The target was bacterial 4-hydroxy-tetrahydrodipicolinate synthase.

Target sequence: MGAFFGPKDWGKLLTAMLTPFHEDGSVNYDEAGRLAAYLVDKQKNDGLVVNGTTGESPTLTEEEKLKLLEVVLAAVGDRAAVIFGAGTYNTAESIHVTREADRRGAHGIMLVNPYYNKPGQAGLYAHFSTIAKETELPVMLYNIMPRSSINLETSTLLRLAEIRNIVAVKEASGSIPQISDVCRQAPEGFRIYSGDDALTLPILSLGGHGLVSVAAHIVGDRLKEMIERFPTDPKGAAAIHHELTPTFKAIFSAPSPVPIKYATSKQGFACANVRLPLVELSDEERAVVDAGLGM

Starting binder sequence: MLVPELTPEERREEFREKFENILEYFLERLRVLFERREERRRRGEDTEESEERFRRQLRERIEAFFRILYYLYLMYFG

Folding the sequences together gives this model.
């Protein structure tokens, strides 16, 4: 078993999986299993991130998060990576949830920047390193500034990458120069995944490995083709990127994950419901999404 | 049952194939766990605490395997 646990290598295309709810707001576990299989088999995702931000993690109970993990592992764990979003702004809570995910057979964990308490770089290092040392699972760090208002600086990231089970970063800093420095200096085998569908090709051109997508719920097969074409046909890959640009804009035209849940529901999944404080799209917002998807 | 489009024989064959892949991963995780235990013993680094942790981790891996298998069974035959 190499640095990336699971039935095979984590691959290049992962998606941050949404959480289906019944009309009464309870988690629809059967639909989650069906959606997971669809995302892997029809949308060509190499793996899924369960209980990330796109999964509405802040409004799920611990029991719901862990049952979702088990359902998704059963649905696709024979053939795809299942990574669990274990990170919060609370280090002790993140350790506890990491241990529970490990106990339940997750293939890896993802740790988002603390999104409320805004630690400095020494705090970020201590937070991530302490959590990573409590598990043998591979760890993907998630650097995102818009949701956390903090940046995991390159020097801090490189120190963390010296820890054996910190194997990847989902880069959503929004800074191509910073991402370039990470790609240039990261140790051999450390993987940089774009955290933004629209930055996939720029990041691949700098030595990035792949994408942790939102759009791959509905256009994963096209994203996979784009990623696979890039090394030998960059103009062809760019054409796919331009084809998909309206989709990228549409699924972020209202607070995520509300638009992607709506868009995915049009593929035949009972998943448009959200939990407060998110609300479903208005008629006007639906029209914007429909237009961006060519509907 | 989540795969109604399959014949009973097709359901059994797909279940078997997925079961074998899940089992292979589980056995590999056990192998790594035992290898790390043996390495600690070779270095003289095994302690009562590390042995108790090993026993807990072994039990946890077995429990996870059967829980996942239960959900897989429900997908094909529930």
């Amino acid at each position: 078993m190499g640095a990336f646990f699971g039935p095979k290598d984590w691959g290049k295309l992962l998606t941050a999986m949404l959480t289906p709810f019944h009309e009464d707001g309870s988690v629809n576990y059967d639909e989650a299993g069906r959606l997971a299989a669809y995302l892997v088999d029809k949308q060509k995702n190499d793996g899924l991130v369960v209980n990330g931000t796109t999964g509405e993690s802040p409004t799920l109970t611990e029991e719901e998060k862990l049952k979702l993990l088990e359902v998704v592992l059963a649905a696709v764990g024979d053939r795809a990576a299942v990574i669990f979003g274990a990170g919060t702004y609370n280090t002790a809570e993140s350790i506890h949830v990491t241990r529970e995910a490990d106990r339940r057979g997750a293939h890896g964990i993802m740790l988002v920047n603390p999104y409320y308490n805004k630690p400095g770089q020494a705090g970020l290092y201590a937070h991530f390193s302490t959590i990573a040392k409590e598990t043998e699972l591979p760890v993907m760090l998630y650097n995102i500034m818009p949701r956390s208002s903090i940046n995991l600086e390159t020097s801090t990231l490189l120190r963390l990458a010296e820890i054996r089970n910190i194997v990847a970063v989902k880069e959503a800093s929004g800074s191509i120069p910073q991402i370039s420095d990470v790609c240039r200096q990261a140790p051999e085998g450390f993987r940089i995944y774009s955290g933004d569908d629209a930055l996939t090709l720029p990041i691949l051109s700098l030595g990035g490995h792949g994408l942790v997508s939102v759009a791959a719920h509905i256009v994963g097969d096209r994203l996979k083709e784009m990623i696979e074409r890039f090394p030998t046909d960059p103009k062809g890959a760019a054409a796919i990127h331009h084809e998909l640009t309206p989709t990228f804009k549409a699924i972020f035209s209202a607070p995520s994950p509300v638009p992607i849940k709506y868009a995915t529901s049009k593929q035949g999944f009972a998943c448009a419901n959200v939990r407060l404080p998110l609300v479903e799209l208005s008629d006007e917002e639906r029209a914007v999404v429909d237009a961006g998807l060519g509907m | 049952m989540l795969v109604p489009e399959l014949t009973p024989e097709e359901r059994r064959e797909e279940f078997r194939e997925k079961f074998e892949n899940i089992l292979e991963y589980f056995l590999e995780r056990l192998r790594v766990l035992f290898e790390r235990r043996e390495e600690r013993r070779r270095r003289g680094e095994d302690t009562e605490e590390s042995e108790e942790r090993f026993r807990r981790q072994l039990r946890e891996r077995i429990e996870a395997f059967f829980r996942i298998l239960y959900y897989l069974y429900l997908m094909y035959f529930g």

All structures and binding outcomes described here were predicted by computation, and none was checked by experiment.

## Candidate 1: Y25→I

Introducing Y25→I into the binder's first helix left its predicted affinity about the same. The tyrosine had rested against target F5, G6 and H107, whereas the smaller isoleucine met target P7. Nearby, binder R29 gained hydrogen bonds to the backbone of target G105 and A106, which may have offset the loss of the ring's contacts. The starting design remained the incumbent, the best design so far and the parent of the next candidate.

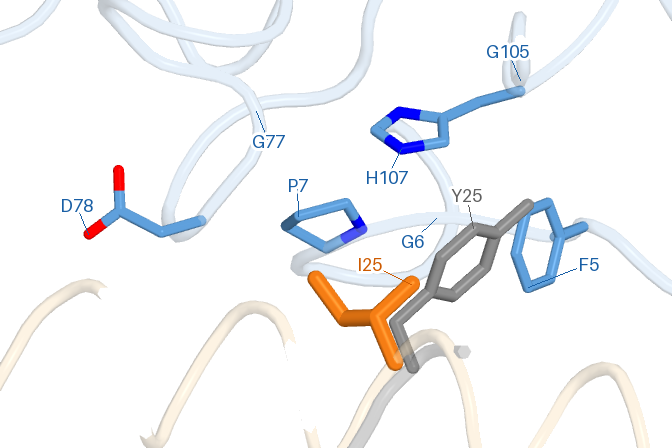
Y25→I is shown with the old side chain in gray, the new one in orange and target residues, including F5, G6, P7 and H107, in blue. Here and below, any dashes link polar atoms that lie close in one sampled model; the text goes by what most predictions agree on, which may be fewer bonds.

## Candidate 2: R61→E

The next entry, R61→E in the binder's second helix, was a large predicted regression from the incumbent. The arginine had formed a salt bridge with target D102, and with glutamate in its place the binder could not be positioned with confidence. Reversing the charge probably turned an attraction into a repulsion between carboxylates. The mutation was discarded.

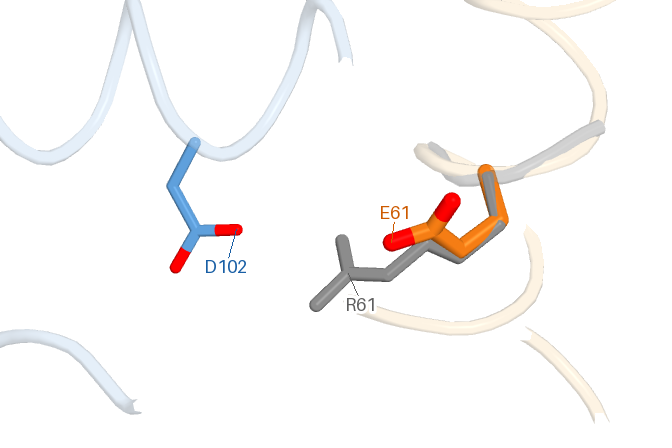
Binder mutation R61→E is shown with target D102.

## Candidate 3: R67→F

The binder was changed by R67→F, and what followed was a severe impairment of modelled binding. From the second helix, R67 had paired with target E70 while lying close to the like charges of target R103 and R104. Phenylalanine removed both the attraction and the possible repulsion, and no reliable complex emerged. The salt bridge seemed to be worth more than the neighbouring arginines cost, and the incumbent kept R67.

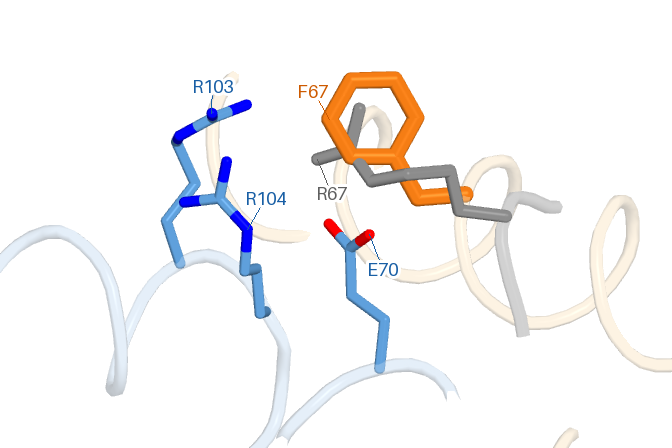
Binder mutation R67→F is shown with target E70, R103 and R104.

## Candidate 4: R29→L

All told, the R29→L candidate was predicted to bind the target far more weakly. Binder R29, on the first helix, had shared target D102 with binder R61 as a salt-bridge partner. Leucine offered a shorter, uncharged side chain, and the candidate had no dependable placement. Apparently R61 alone could not hold this part of the interface, and the mutation was dropped.

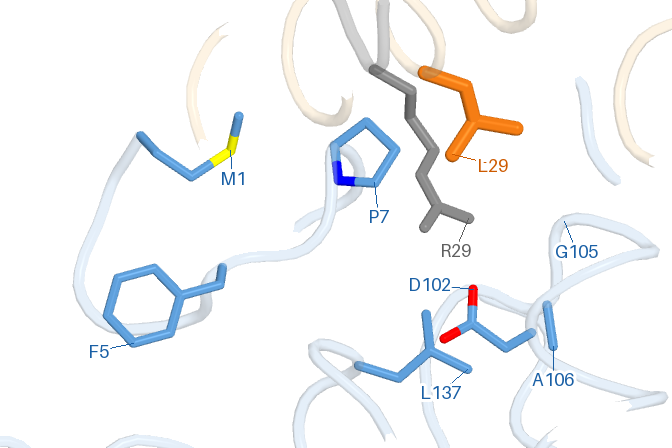
Binder mutation R29→L is shown among target residues including F5, D102, G105 and A106.

## Candidate 5: K18→R

For K18→R, binding was expected to rise sharply. The lysine, on the first helix, had lain against target D78 and formed a salt bridge with it, close to the positive charge of target R79. Arginine preserved this arrangement and also packed against R79. Farther away, binder R29 gained a hydrogen bond to the backbone of target D102, and binder R61 came to rest on target R103.

Arginine's flat guanidinium group spreads its charge and can stack against another arginine, which may explain why it suited adjacent acidic and basic residues better than lysine did. This candidate became the incumbent, and R18 was carried forward.

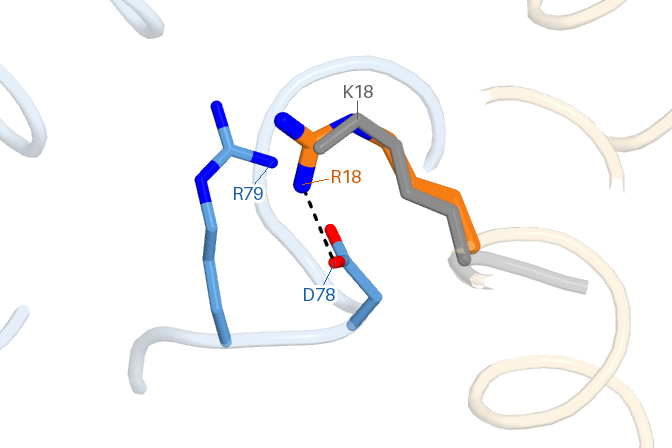
Binder mutation K18→R is shown with target D78 and R79.

## Candidate 6: L72→D

Introducing L72→D into the binder greatly lowered its predicted affinity. In the incumbent, this second-helix leucine touched A74 on a target helix, but the aspartate candidate found no convincing binding arrangement. An alanine methyl group offers nothing to repay the cost of stripping water from a carboxylate, and aspartate is also a poor helix former. Either effect could have contributed, and L72 was retained.

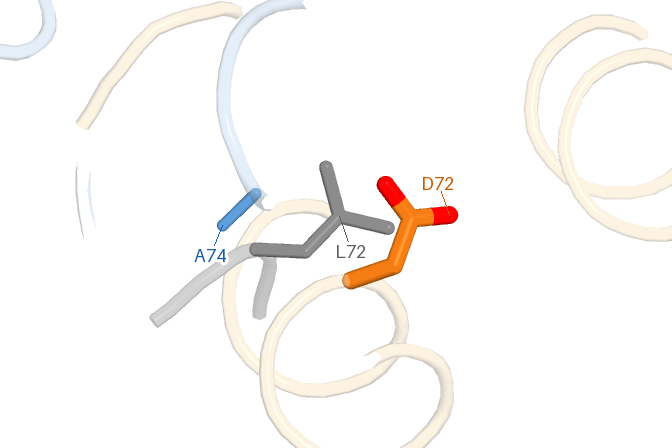
Binder mutation L72→D is shown with target A74.

## Candidate 7: R18→E

The entry carrying R18→E was computed to be a steep regression from the incumbent. The arginine had packed against target D78 and R79 and formed a salt bridge with D78, while the glutamate candidate could not be placed reliably. An acid might in principle have paired with R79, but the result suggested that complementing D78 mattered more. The incumbent stood.

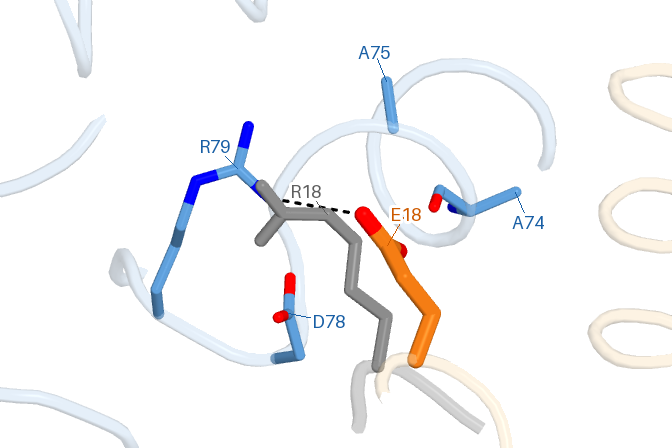
Binder mutation R18→E is shown with target A74, A75, D78 and R79.

## Candidate 8: I68→E

The binder was altered by I68→E, and a major impairment of predicted binding followed. From the second helix, I68 had nestled against target E70, L73 and A74. Glutamate would have brought a negative charge onto a largely nonpolar patch and next to the acidic E70, a plausible reason why no trustworthy complex was obtained. The mutation was not kept.

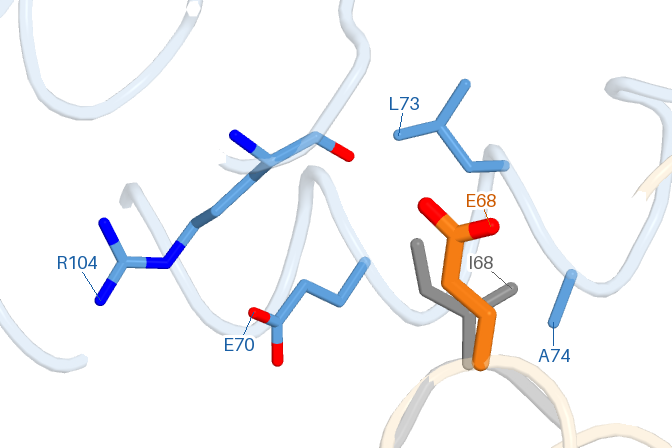
The I68→E candidate is laid onto the incumbent's pose, with target E70, L73, A74 and R104.

## Candidate 9: R29→D

Overall, the R29→D candidate was modelled as binding much more weakly. In the incumbent, binder R29 held target D102 through both a salt bridge and a hydrogen bond to its backbone. Aspartate could supply neither, and the binder's position became uncertain. Repulsion may have added to the damage, but since neutral leucine had also fared badly, loss of the arginine was the simpler explanation. R29 stayed.

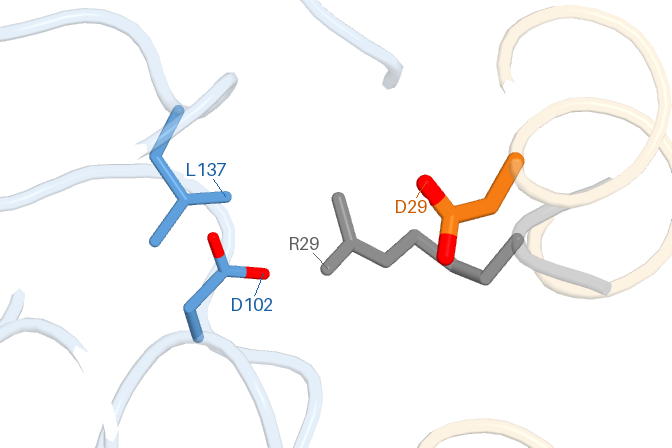
Binder mutation R29→D is shown with target D102 and L137.

## Candidate 10: R18→D

With R18→D, binding was expected to fall steeply. A short acid replaced the long cation that had reached target D78 and R79, and the prediction did not settle on a credible complex. The agreement with the glutamate candidate strengthened the inference that negative charge was unsuitable opposite D78. The incumbent was unchanged.

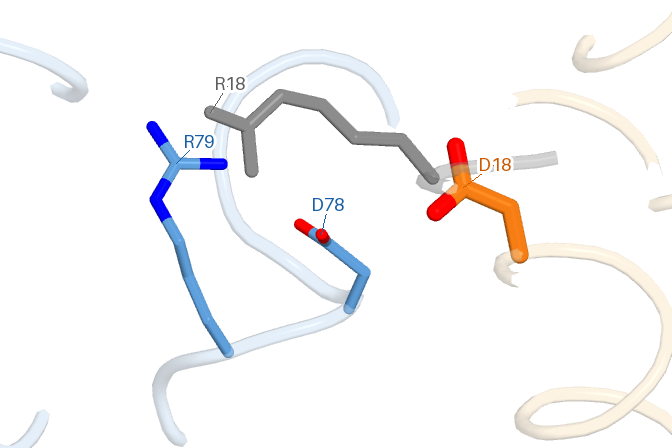
Binder mutation R18→D is shown with target D78 and R79.

## Candidate 11: Y71→Q

Introducing Y71→Q into the binder's second helix lowered its predicted affinity by a wide margin. The tyrosine had lain across target K67, E70 and V71, whereas glutamine only grazed target A74. Packing was also lost between binder R18 and target R79, and between binder Y25 and target G105.

There were gains as well. Binder R18 and N21 formed hydrogen bonds to the backbone of target A75 and D78, respectively, binder R36 met target R164, and binder R56 no longer lay near the like charge of target R103. These gains apparently could not replace a broad aromatic surface lying on the target helix, and the incumbent kept Y71.

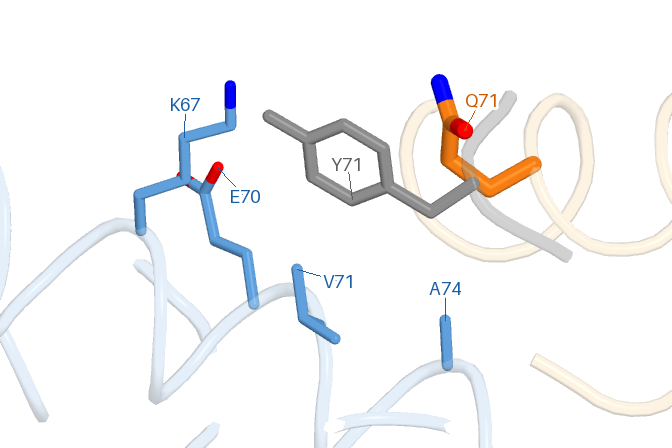
Binder mutation Y71→Q is shown with target K67, E70, V71 and A74.

## Candidate 12: I68→K

The I68→K entry marked a large regression in computed binding. Lysine might have paired with target E70, one of the isoleucine's neighbours, yet no well-defined complex was predicted. Since both charges had now fared poorly here, the position most likely needed nonpolar packing against target L73 and A74. The isoleucine was retained.

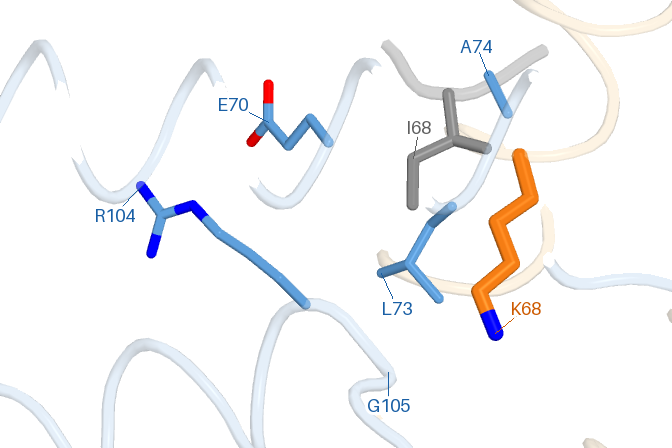
Binder mutation I68→K is shown with target E70, L73, A74, R104 and G105.

## Candidate 13: R18→F

The binder was changed by R18→F, and the predicted consequence for binding was a severe impairment. Phenylalanine offered a flat face that might have stacked on target R79, but it could not reproduce the salt bridge to target D78, and the binder's placement was left in doubt. Together with the lysine and acid results, this suggested that position 18 needed a positive charge first, with arginine's shape as a further benefit. R18 remained.

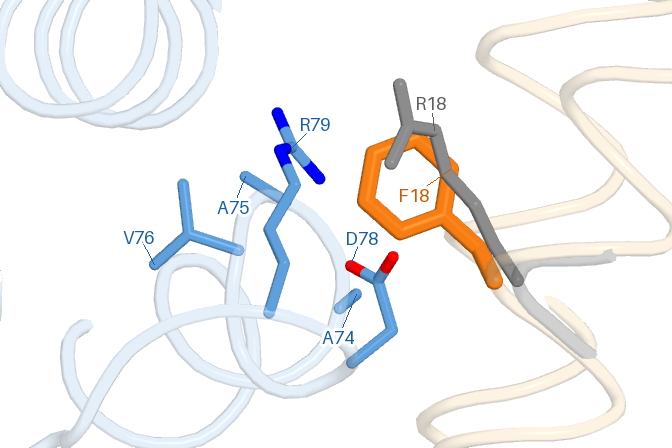
The R18→F candidate is laid onto the incumbent's pose, with target residues including D78 and R79.

## Candidate 14: N21→R

All told, the N21→R candidate was predicted to bind the target far more strongly. The asparagine, on the first helix, had packed against target D78, and arginine did the same without forming a salt bridge. The differences lay elsewhere: binder E28 met target M1, as it had in the starting design, and binder R29 touched target F5. Binder R61 also took over from R29 in hydrogen bonding to the backbone of target D102.

Extra positive charge near D78 may have helped, but the contacts at position 21 did not themselves explain so large a gain. This candidate became the incumbent.

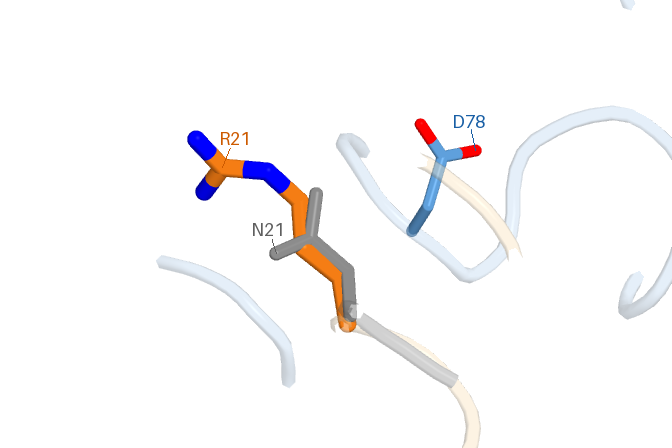
Binder mutation N21→R is shown with target D78.

## The resulting design

The best design overall carried K18→R/N21→R. Its predicted binding was far better than that of the starting design, and its interface was modelled with confidence.

Final binder sequence: MLVPELTPEERREEFRERFERILEYFLERLRVLFERREERRRRGEDTEESEERFRRQLRERIEAFFRILYYLYLMYFG

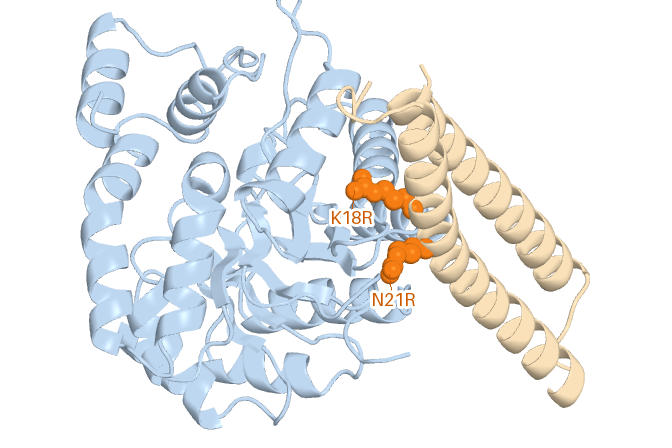
The whole final complex is shown with the target in pale blue, the binder in pale orange and the side chains of K18→R/N21→R as orange spheres.

The predictions favored a binder that met the target's acidic residues with arginines: R18 and R21 at target D78, R29 and R61 at target D102, and R67 at target E70. They also favored nonpolar or aromatic side chains along the target helix spanning K67 to A75, supplied by binder I68, Y71 and L72. Binder position 25 accepted either tyrosine or isoleucine. Other contacts, including the salt bridges from binder R36 to target E136 and from binder E60 to target R103, were never probed by mutation, so their importance remained unknown.

The changes to avoid, by these predictions, were acids at binder positions 18, 29 and 61, hydrophobic replacements for the salt-bridging arginines at 18, 29 and 67, charge of either sign at 68, aspartate at 72, and a smaller polar side chain in place of the ring at 71. The favored binder kept its hydrophobic patch against the target helix and set long, positively charged side chains opposite the surrounding carboxylates.